The target was a STAS domain-containing protein from an unclassified Micromonospora.

Target sequence: MEERSDRIDVQVSVGDQAVQVRVAGEVDIATVAVFRSALWSAPARPVVQLELSGLRLLSAAGVRALLAAHLRVRGRGGELVVVDPTPVVARVLRATGLHRVMPILEPARVVEAARRAAPADLAVPVRRPPAAPGDLVLAA

Starting binder sequence: NIIAAYEDGFFDALPFDEDGDDFVFYDLSPEDRAVARRLLREFEREEARLSPSETDERAEVRYLIRILRRILRR

Modelled complex:
Amino acid sequence: MEERSDRIDVQVSVGDQAVQVRVAGEVDIATVAVFRSALWSAPARPVVQLELSGLRLLSAAGVRALLAAHLRVRGRGGELVVVDPTPVVARVLRATGLHRVMPILEPARVVEAARRAAPADLAVPVRRPPAAPGDLVLAA
Amino acid sequence: NIIAAYEDGFFDALPFDEDGDDFVFYDLSPEDRAVARRLLREFEREEARLSPSETDERAEVRYLIRILRRILRR
């Protein structure tokens, strides 16, 4: 599933254990409907990976949609994980405290966590033991 | 920590429950505080716009307002 406008691009990849939602561009009042629609239409999976390496802006509307998505995913028994947020977006997550509510993975930490967590299976880099919100560190 | 490591049993979406204060005392840079202040104003406006029937949306906004007020109060 792919949703797009001039300022936002969302790509959804569905696997058996995880859904990856990749968002690029800007999430604000004008584009948040696209962002929300992609997250809400994604099938339920144990892990929802929200890949934000291409996201340059996350406004208040985007923050609310992200929180809502987190709560929805948790209510369905899953876990929403943010992957590789840009510095601007990471600041927004830090300023709102969301970085302590949902796991945030950096590219290097994703590889390291997968090595520690997945014995023979690296299909999903999300890892439960770093699953502690504060344990999304690369140095652990 | 042990609470944070309970990956599958974690049901609490509020990272700074009233007995855990370390989350609220995260020092914010001046730039981070400016972002937090702007977002608080935007969420307060959104709370005023939401209808009573939008129960989930109101809870989301009220949670964010509570976090931001606590972060900014220190």

All structures and binding effects described here were predicted from computer models, not measured.

## Step 1: E42→L

As long as E42→L was included, the binder was predicted to underperform the starting design. E42, in the binder's second helix, had rested against target A60. Leucine might seem a natural partner for alanine, but the variant yielded no reliable pose, so contacts could not explain the result. The starting design remained the running best.

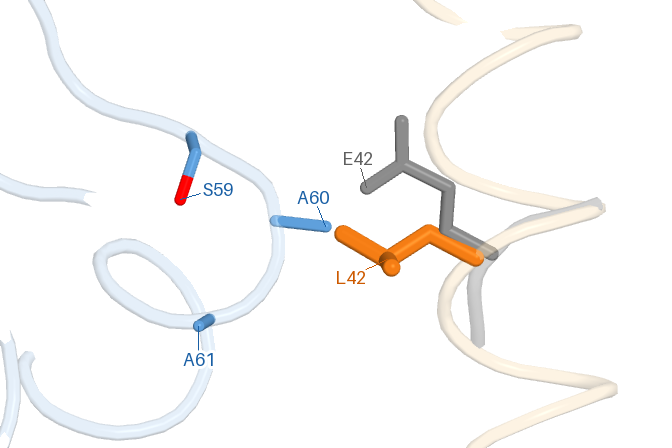
E42→L near target S59, A60 and A61, with the variant overlaid on the earlier pose, the old side chain gray, the new one orange and target residues blue. Here and below, any dashes link polar atoms that lie close in one sampled model; the discussion ignores those that don't recur across predictions.

## Step 2: D32→E

For D32→E, the predicted verdict was strongly favorable. In the second helix, D32 had formed salt bridges with target R91 and R94. Glutamate kept only the R94 bridge but packed against both arginines. The pose shifted, adding hydrogen bonds from binder Y26 to the target's G97 backbone and from the binder's D27 backbone to target R94. The extra methylene probably allowed a better seating while preserving charge pairing. This variant became the running best.

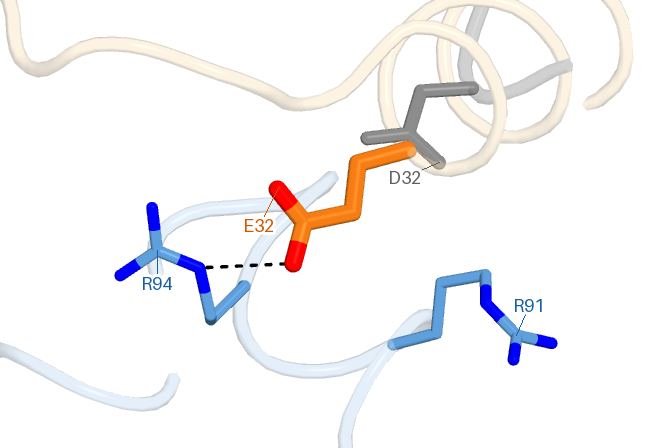
D32→E with target R91 and R94.

## Step 3: I67→V

The computed call on I67→V was better binding. In the binder's third helix, isoleucine had only grazed target T96, and the smaller valine did likewise. The pose shifted, but the contacts offered no clear explanation for the gain. The edit was carried forward.

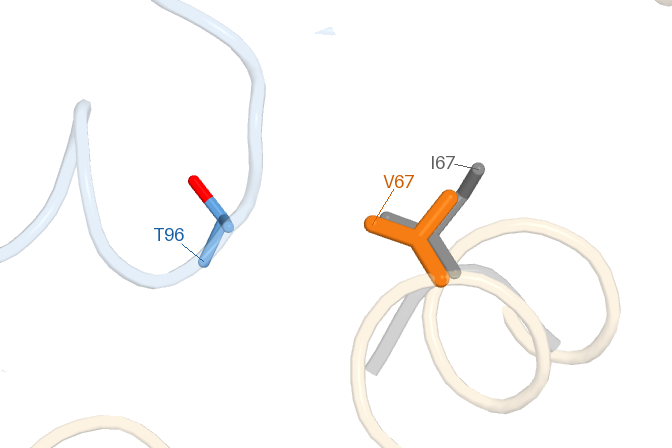
I67→V beside target T96.

## Step 4: V35→F

With V35→F, predicted binding weakened sharply. V35, in the second helix, had nestled against target V92 and A95, and with phenylalanine no dependable pose emerged. An aromatic ring was probably too large for this close hydrophobic fit. Valine was kept.

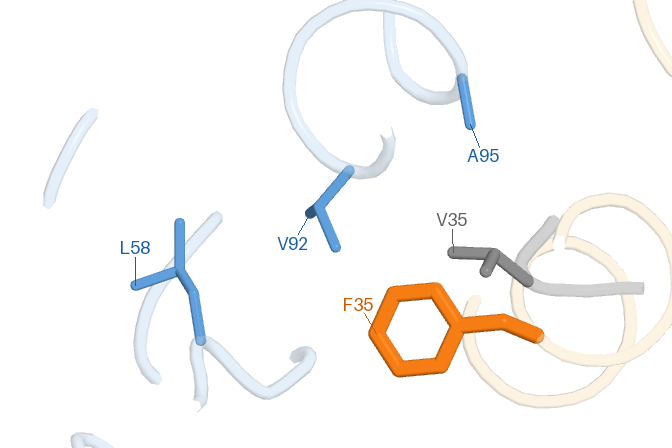
V35→F with target L58, V92 and A95.

## Step 5: F23→K and V24→P

Engineered into the running best, F23→K and V24→P were predicted to tighten binding. Both lay in a binder loop. F23 had made no lasting contact, whereas lysine brushed target R100. V24 had packed against R100, whereas proline hydrogen-bonded to it through the backbone.

As the pose shifted, binder F10 gained packing against target L67 and V101, binder N1 formed a backbone hydrogen bond with target L71, and binder P15 lost contact with V101. Proline may have steadied the loop, but neither edit was tested alone, so the credit could not be assigned. Both entered the running best.

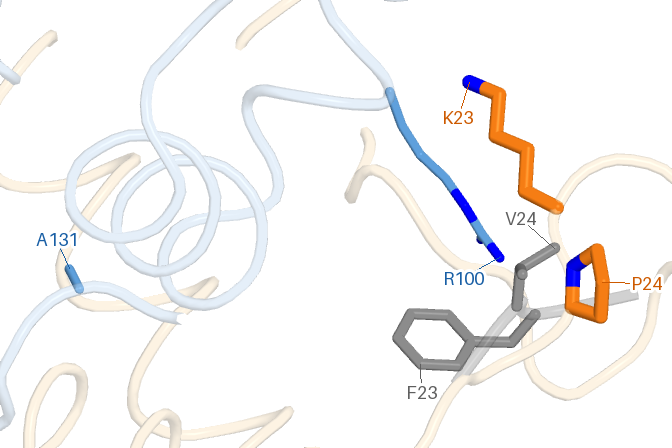
F23→K and V24→P with target R100 and A131.

## Step 6: S53→E and T55→K

In the presence of S53→E and T55→K, modelled binding appeared essentially unaffected. These positions, in a binder loop and the adjoining third helix, made no persistent target contact before or after. The new charges presumably faced solvent. Neither edit was kept.

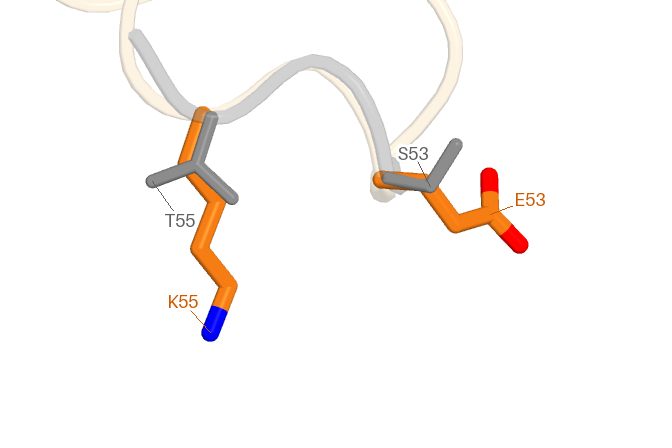
S53→E and T55→K, with no target residue close enough to draw.

## Step 7: F25→T

With F25→T included, the binder was expected to fall far short of the running best. Both side chains at this loop position only skimmed target R100. Elsewhere, binder V35 gained contact with target R91, but the binder's Y26 lost its packing against target R94, its E60 left target L67, and its N1 lost the bond to target L71. The ring may have supported the loop's shape rather than gripping the target directly. F25 was retained.

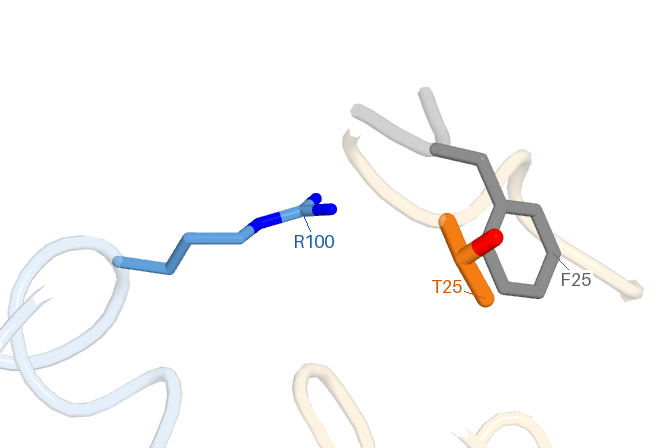
F25→T near target R100.

## Step 8: L64→I

For L64→I, the predicted verdict was strongly unfavorable. From the third helix, binder L64 had touched target V63, R64 and L67. Isoleucine no longer reached V63. Also lost were the binder's N1 and F11 contacts with target L71 and its E60 contact with target A68. The side chains have similar volumes, so branching nearer the backbone probably spoiled the fit. Leucine stayed.

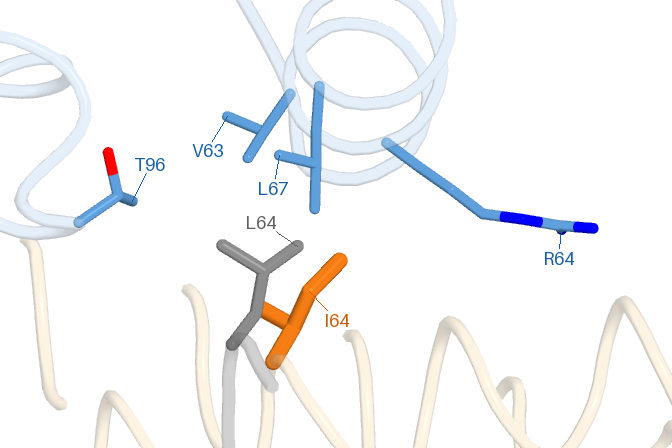
L64→I among target V63, R64, L67 and T96.

## Step 9: V61→T

The computed call on V61→T was little difference. Valine, in the third helix, had leaned on target R64, while the similarly shaped but polar threonine touched it only lightly. The bond between binder N1 and target L71 also disappeared, suggesting that neither contact was essential. The running best was unchanged.

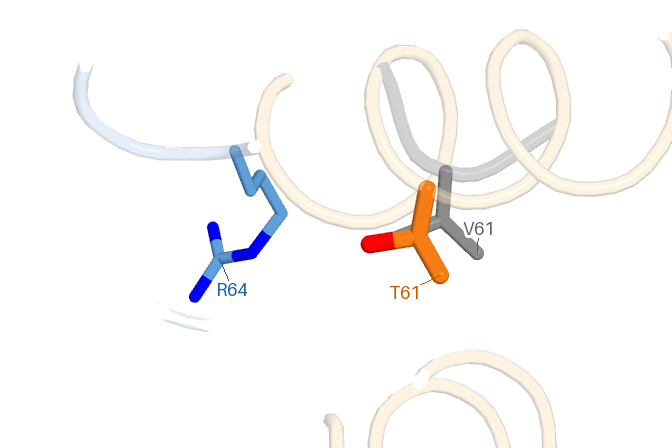
V61→T beside target R64.

## Step 10: N1→I and D27→R

With N1→I and D27→R, predicted binding held steady. At the binder's N-terminus, isoleucine lost the backbone bond to target L71, although neighboring I2 now packed against that leucine. Binder V35 lost contact with target A95. In the loop, R27 preserved the hydrogen bond that D27 had made to target R94. That bond used the binder's backbone, which may explain why reversing the charge was tolerated in this pair. Neither edit was adopted.

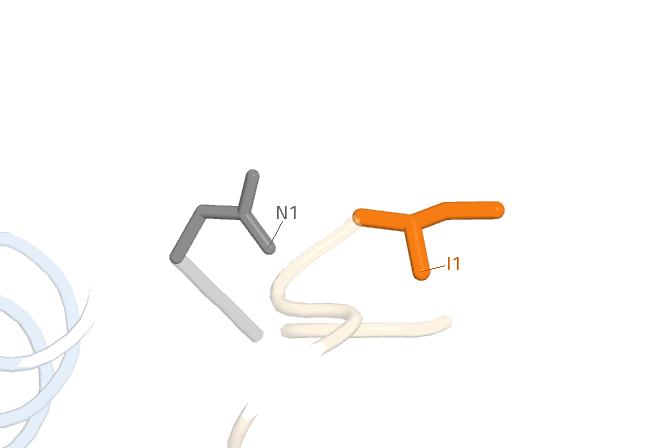
N1→I, with the old binder overlaid on the new pose and no target residue close enough to draw.

## Step 11: F16→E

Introduced into the running best, F16→E was predicted to loosen binding. This loop phenylalanine had made glancing contact with target R100, and glutamate formed no stable contact despite its complementary charge. The pose shifted and binder Y26 gained a hydrogen bond to the target's G97 backbone. However, binder P15 lost its contacts with target G97 and R100, and binder N1 its bond to target L71. The ring may have helped position P15. F16 was kept.

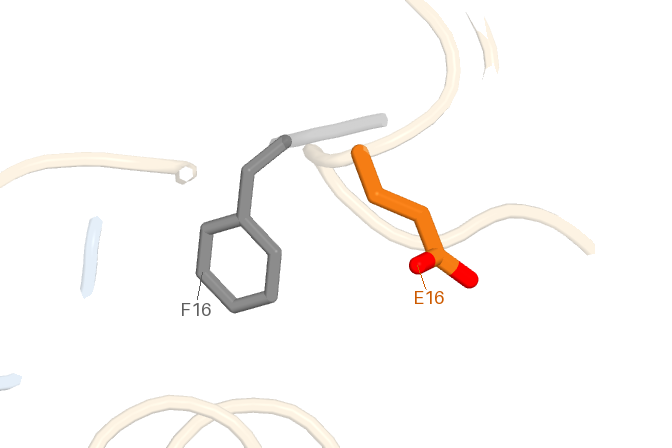
F16→E, with the old binder overlaid on the new pose and no target residue near enough to show.

## Step 12: V35→Y

In the presence of V35→Y, modelled binding appeared greatly diminished. As with phenylalanine, replacing the valine that sat against target V92 and A95 left no trustworthy pose. The shared result suggested that ring bulk, rather than tyrosine's hydroxyl, was the difficulty. Valine again stayed.

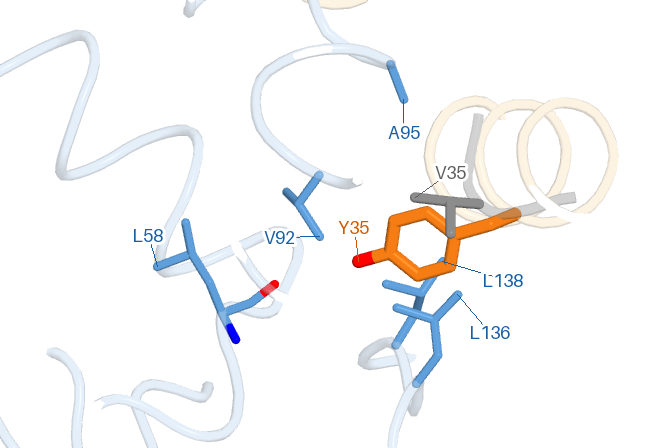
V35→Y overlaid on the earlier pose, with target L58, V92, A95, L136 and L138.

## Step 13: F43→A

As long as it carried F43→A, the binder was predicted to trail the running best by a wide margin. In the second helix, F43 had covered target A60 and V63, whereas alanine scarcely reached A60. The pose shifted, and the binder's F25, L39 and E42 made new contacts with target R100, S59 and A60, respectively. Its N1 and F10 lost target L71, and its P15 lost G97. Removing the ring probably left a hydrophobic gap that rearrangement could not repair. F43 was retained.

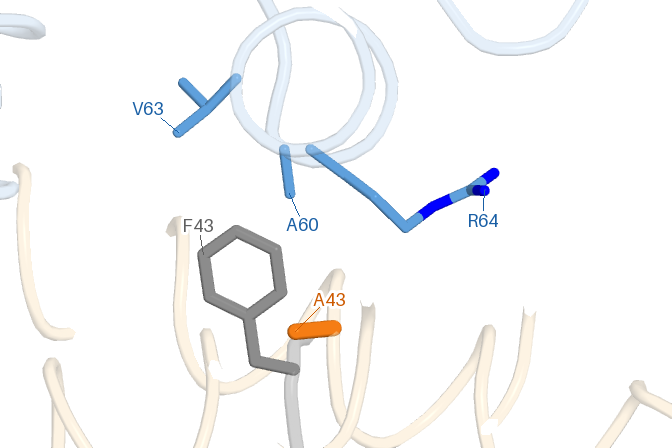
F43→A with target A60, V63 and R64.

## Step 14: Y26→A

Looking at Y26→A, the predicted verdict was heavily unfavorable. This loop tyrosine had hydrogen-bonded to the target's R94 backbone and lain against R94, H99 and R100. Alanine kept none of these contacts. In the shifted pose, the binder's F25 and L28 reached target G97 and R94, but its N1, F10 and P15 lost contacts. Tyrosine probably anchored the loop by combining a broad ring with a hydrogen-bonding group, and it was kept.

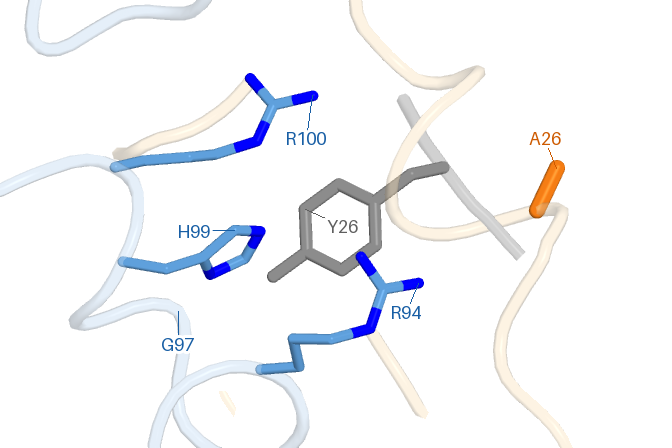
Y26→A with target R94, G97, H99 and R100.

## Step 15: E42→L

The computed call on E42→L, now in the updated running best, was much worse binding. Glutamate had again rested against target A60, and leucine again gave no credible pose. This position seemed to prefer glutamate to a hydrophobic replacement, for reasons the contacts did not reveal. E42 stayed.

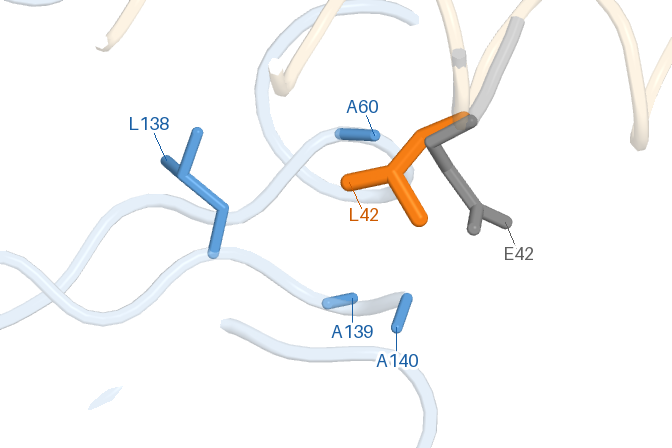
E42→L overlaid on the earlier pose, with target A60, L138, A139 and A140.

## Step 16: F10→L

With F10→L, predicted binding fell steeply. From a binder loop, F10 had spanned target L67, L71, R74 and V101, while leucine held no consistent contact. Binder Y6 gained packing against L71, but binder N1 lost that residue and binder P15 lost target G97 and R100. Hydrophobicity alone seemed insufficient, probably because this patch needed the ring's reach and flat face. F10 was retained.

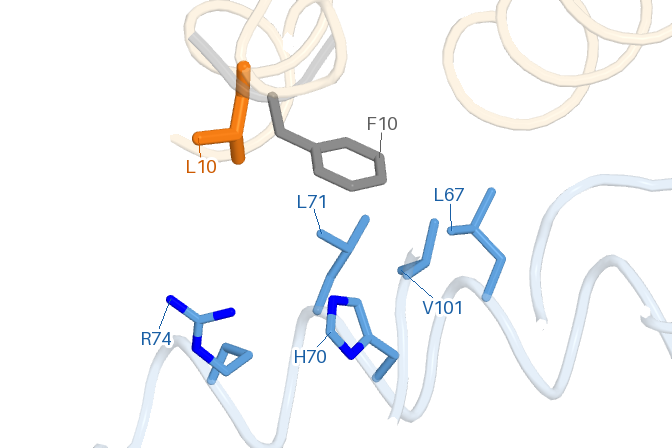
F10→L among target L67, H70, L71, R74 and V101.

## Step 17: N1→G

Built into the running best, N1→G was predicted to preserve binding. The terminal asparagine's backbone bond to target L71 gave way to a faint contact between glycine and target G75. Together with steps 9 and 10, this suggested that the bond contributed little. The edit was not adopted.

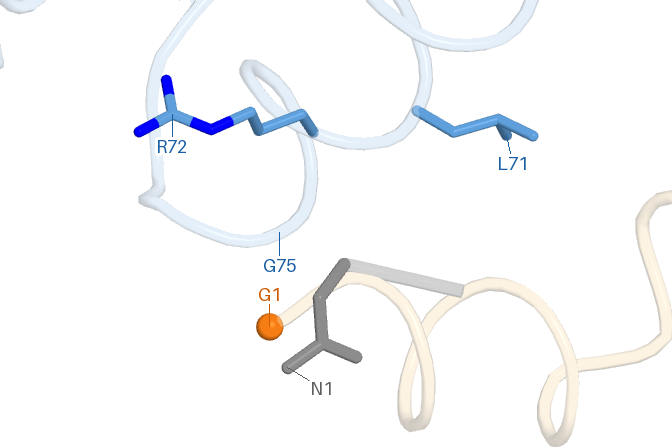
N1→G near target L71, R72 and G75.

## The final design

The best design overall came from step 5 and carried F23→K, V24→P, D32→E and I67→V. Its interface was modelled with confidence, and it was predicted to bind far better than the starting design.

Final binder sequence: NIIAAYEDGFFDALPFDEDGDDKPFYDLSPEERAVARRLLREFEREEARLSPSETDERAEVRYLIRVLRRILRR

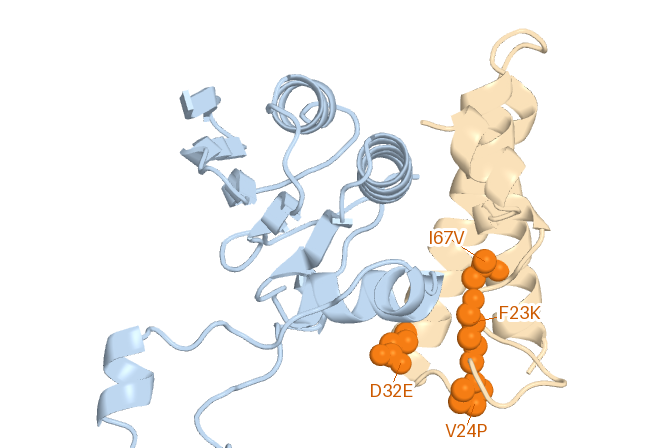
The final complex, with the target pale blue, the binder pale orange and side chains that differ from the start as orange spheres.

The predictions favored closely fitted hydrophobic side chains against the target's helices. These were phenylalanine at binder position 10 for target L67, L71 and V101, phenylalanine at 43 for A60 and V63, leucine at 64 for V63, R64 and L67, and compact valine at 35 for V92 and A95. Valine was also preferred to isoleucine at 67, beside target T96.

Around the target's arginines, the models favored glutamate at binder position 32 for R91 and R94, and tyrosine at 26 for R94, H99 and R100. Binder E46 and E60 formed salt bridges with target R64, and binder D8 with R74, although these were never edited. The loops fared best with K23 and P24 together and with phenylalanines at 16 and 25, despite the rings' slight direct contact.

The predictions argued against aromatic bulk at binder position 35, isoleucine at 64, leucine at 42, and giving up the rings at 10, 16, 25, 26 or 43. The edits tried at 1, 27, 53, 55 and 61 left predicted binding about the same, making these the likeliest places to tolerate variation.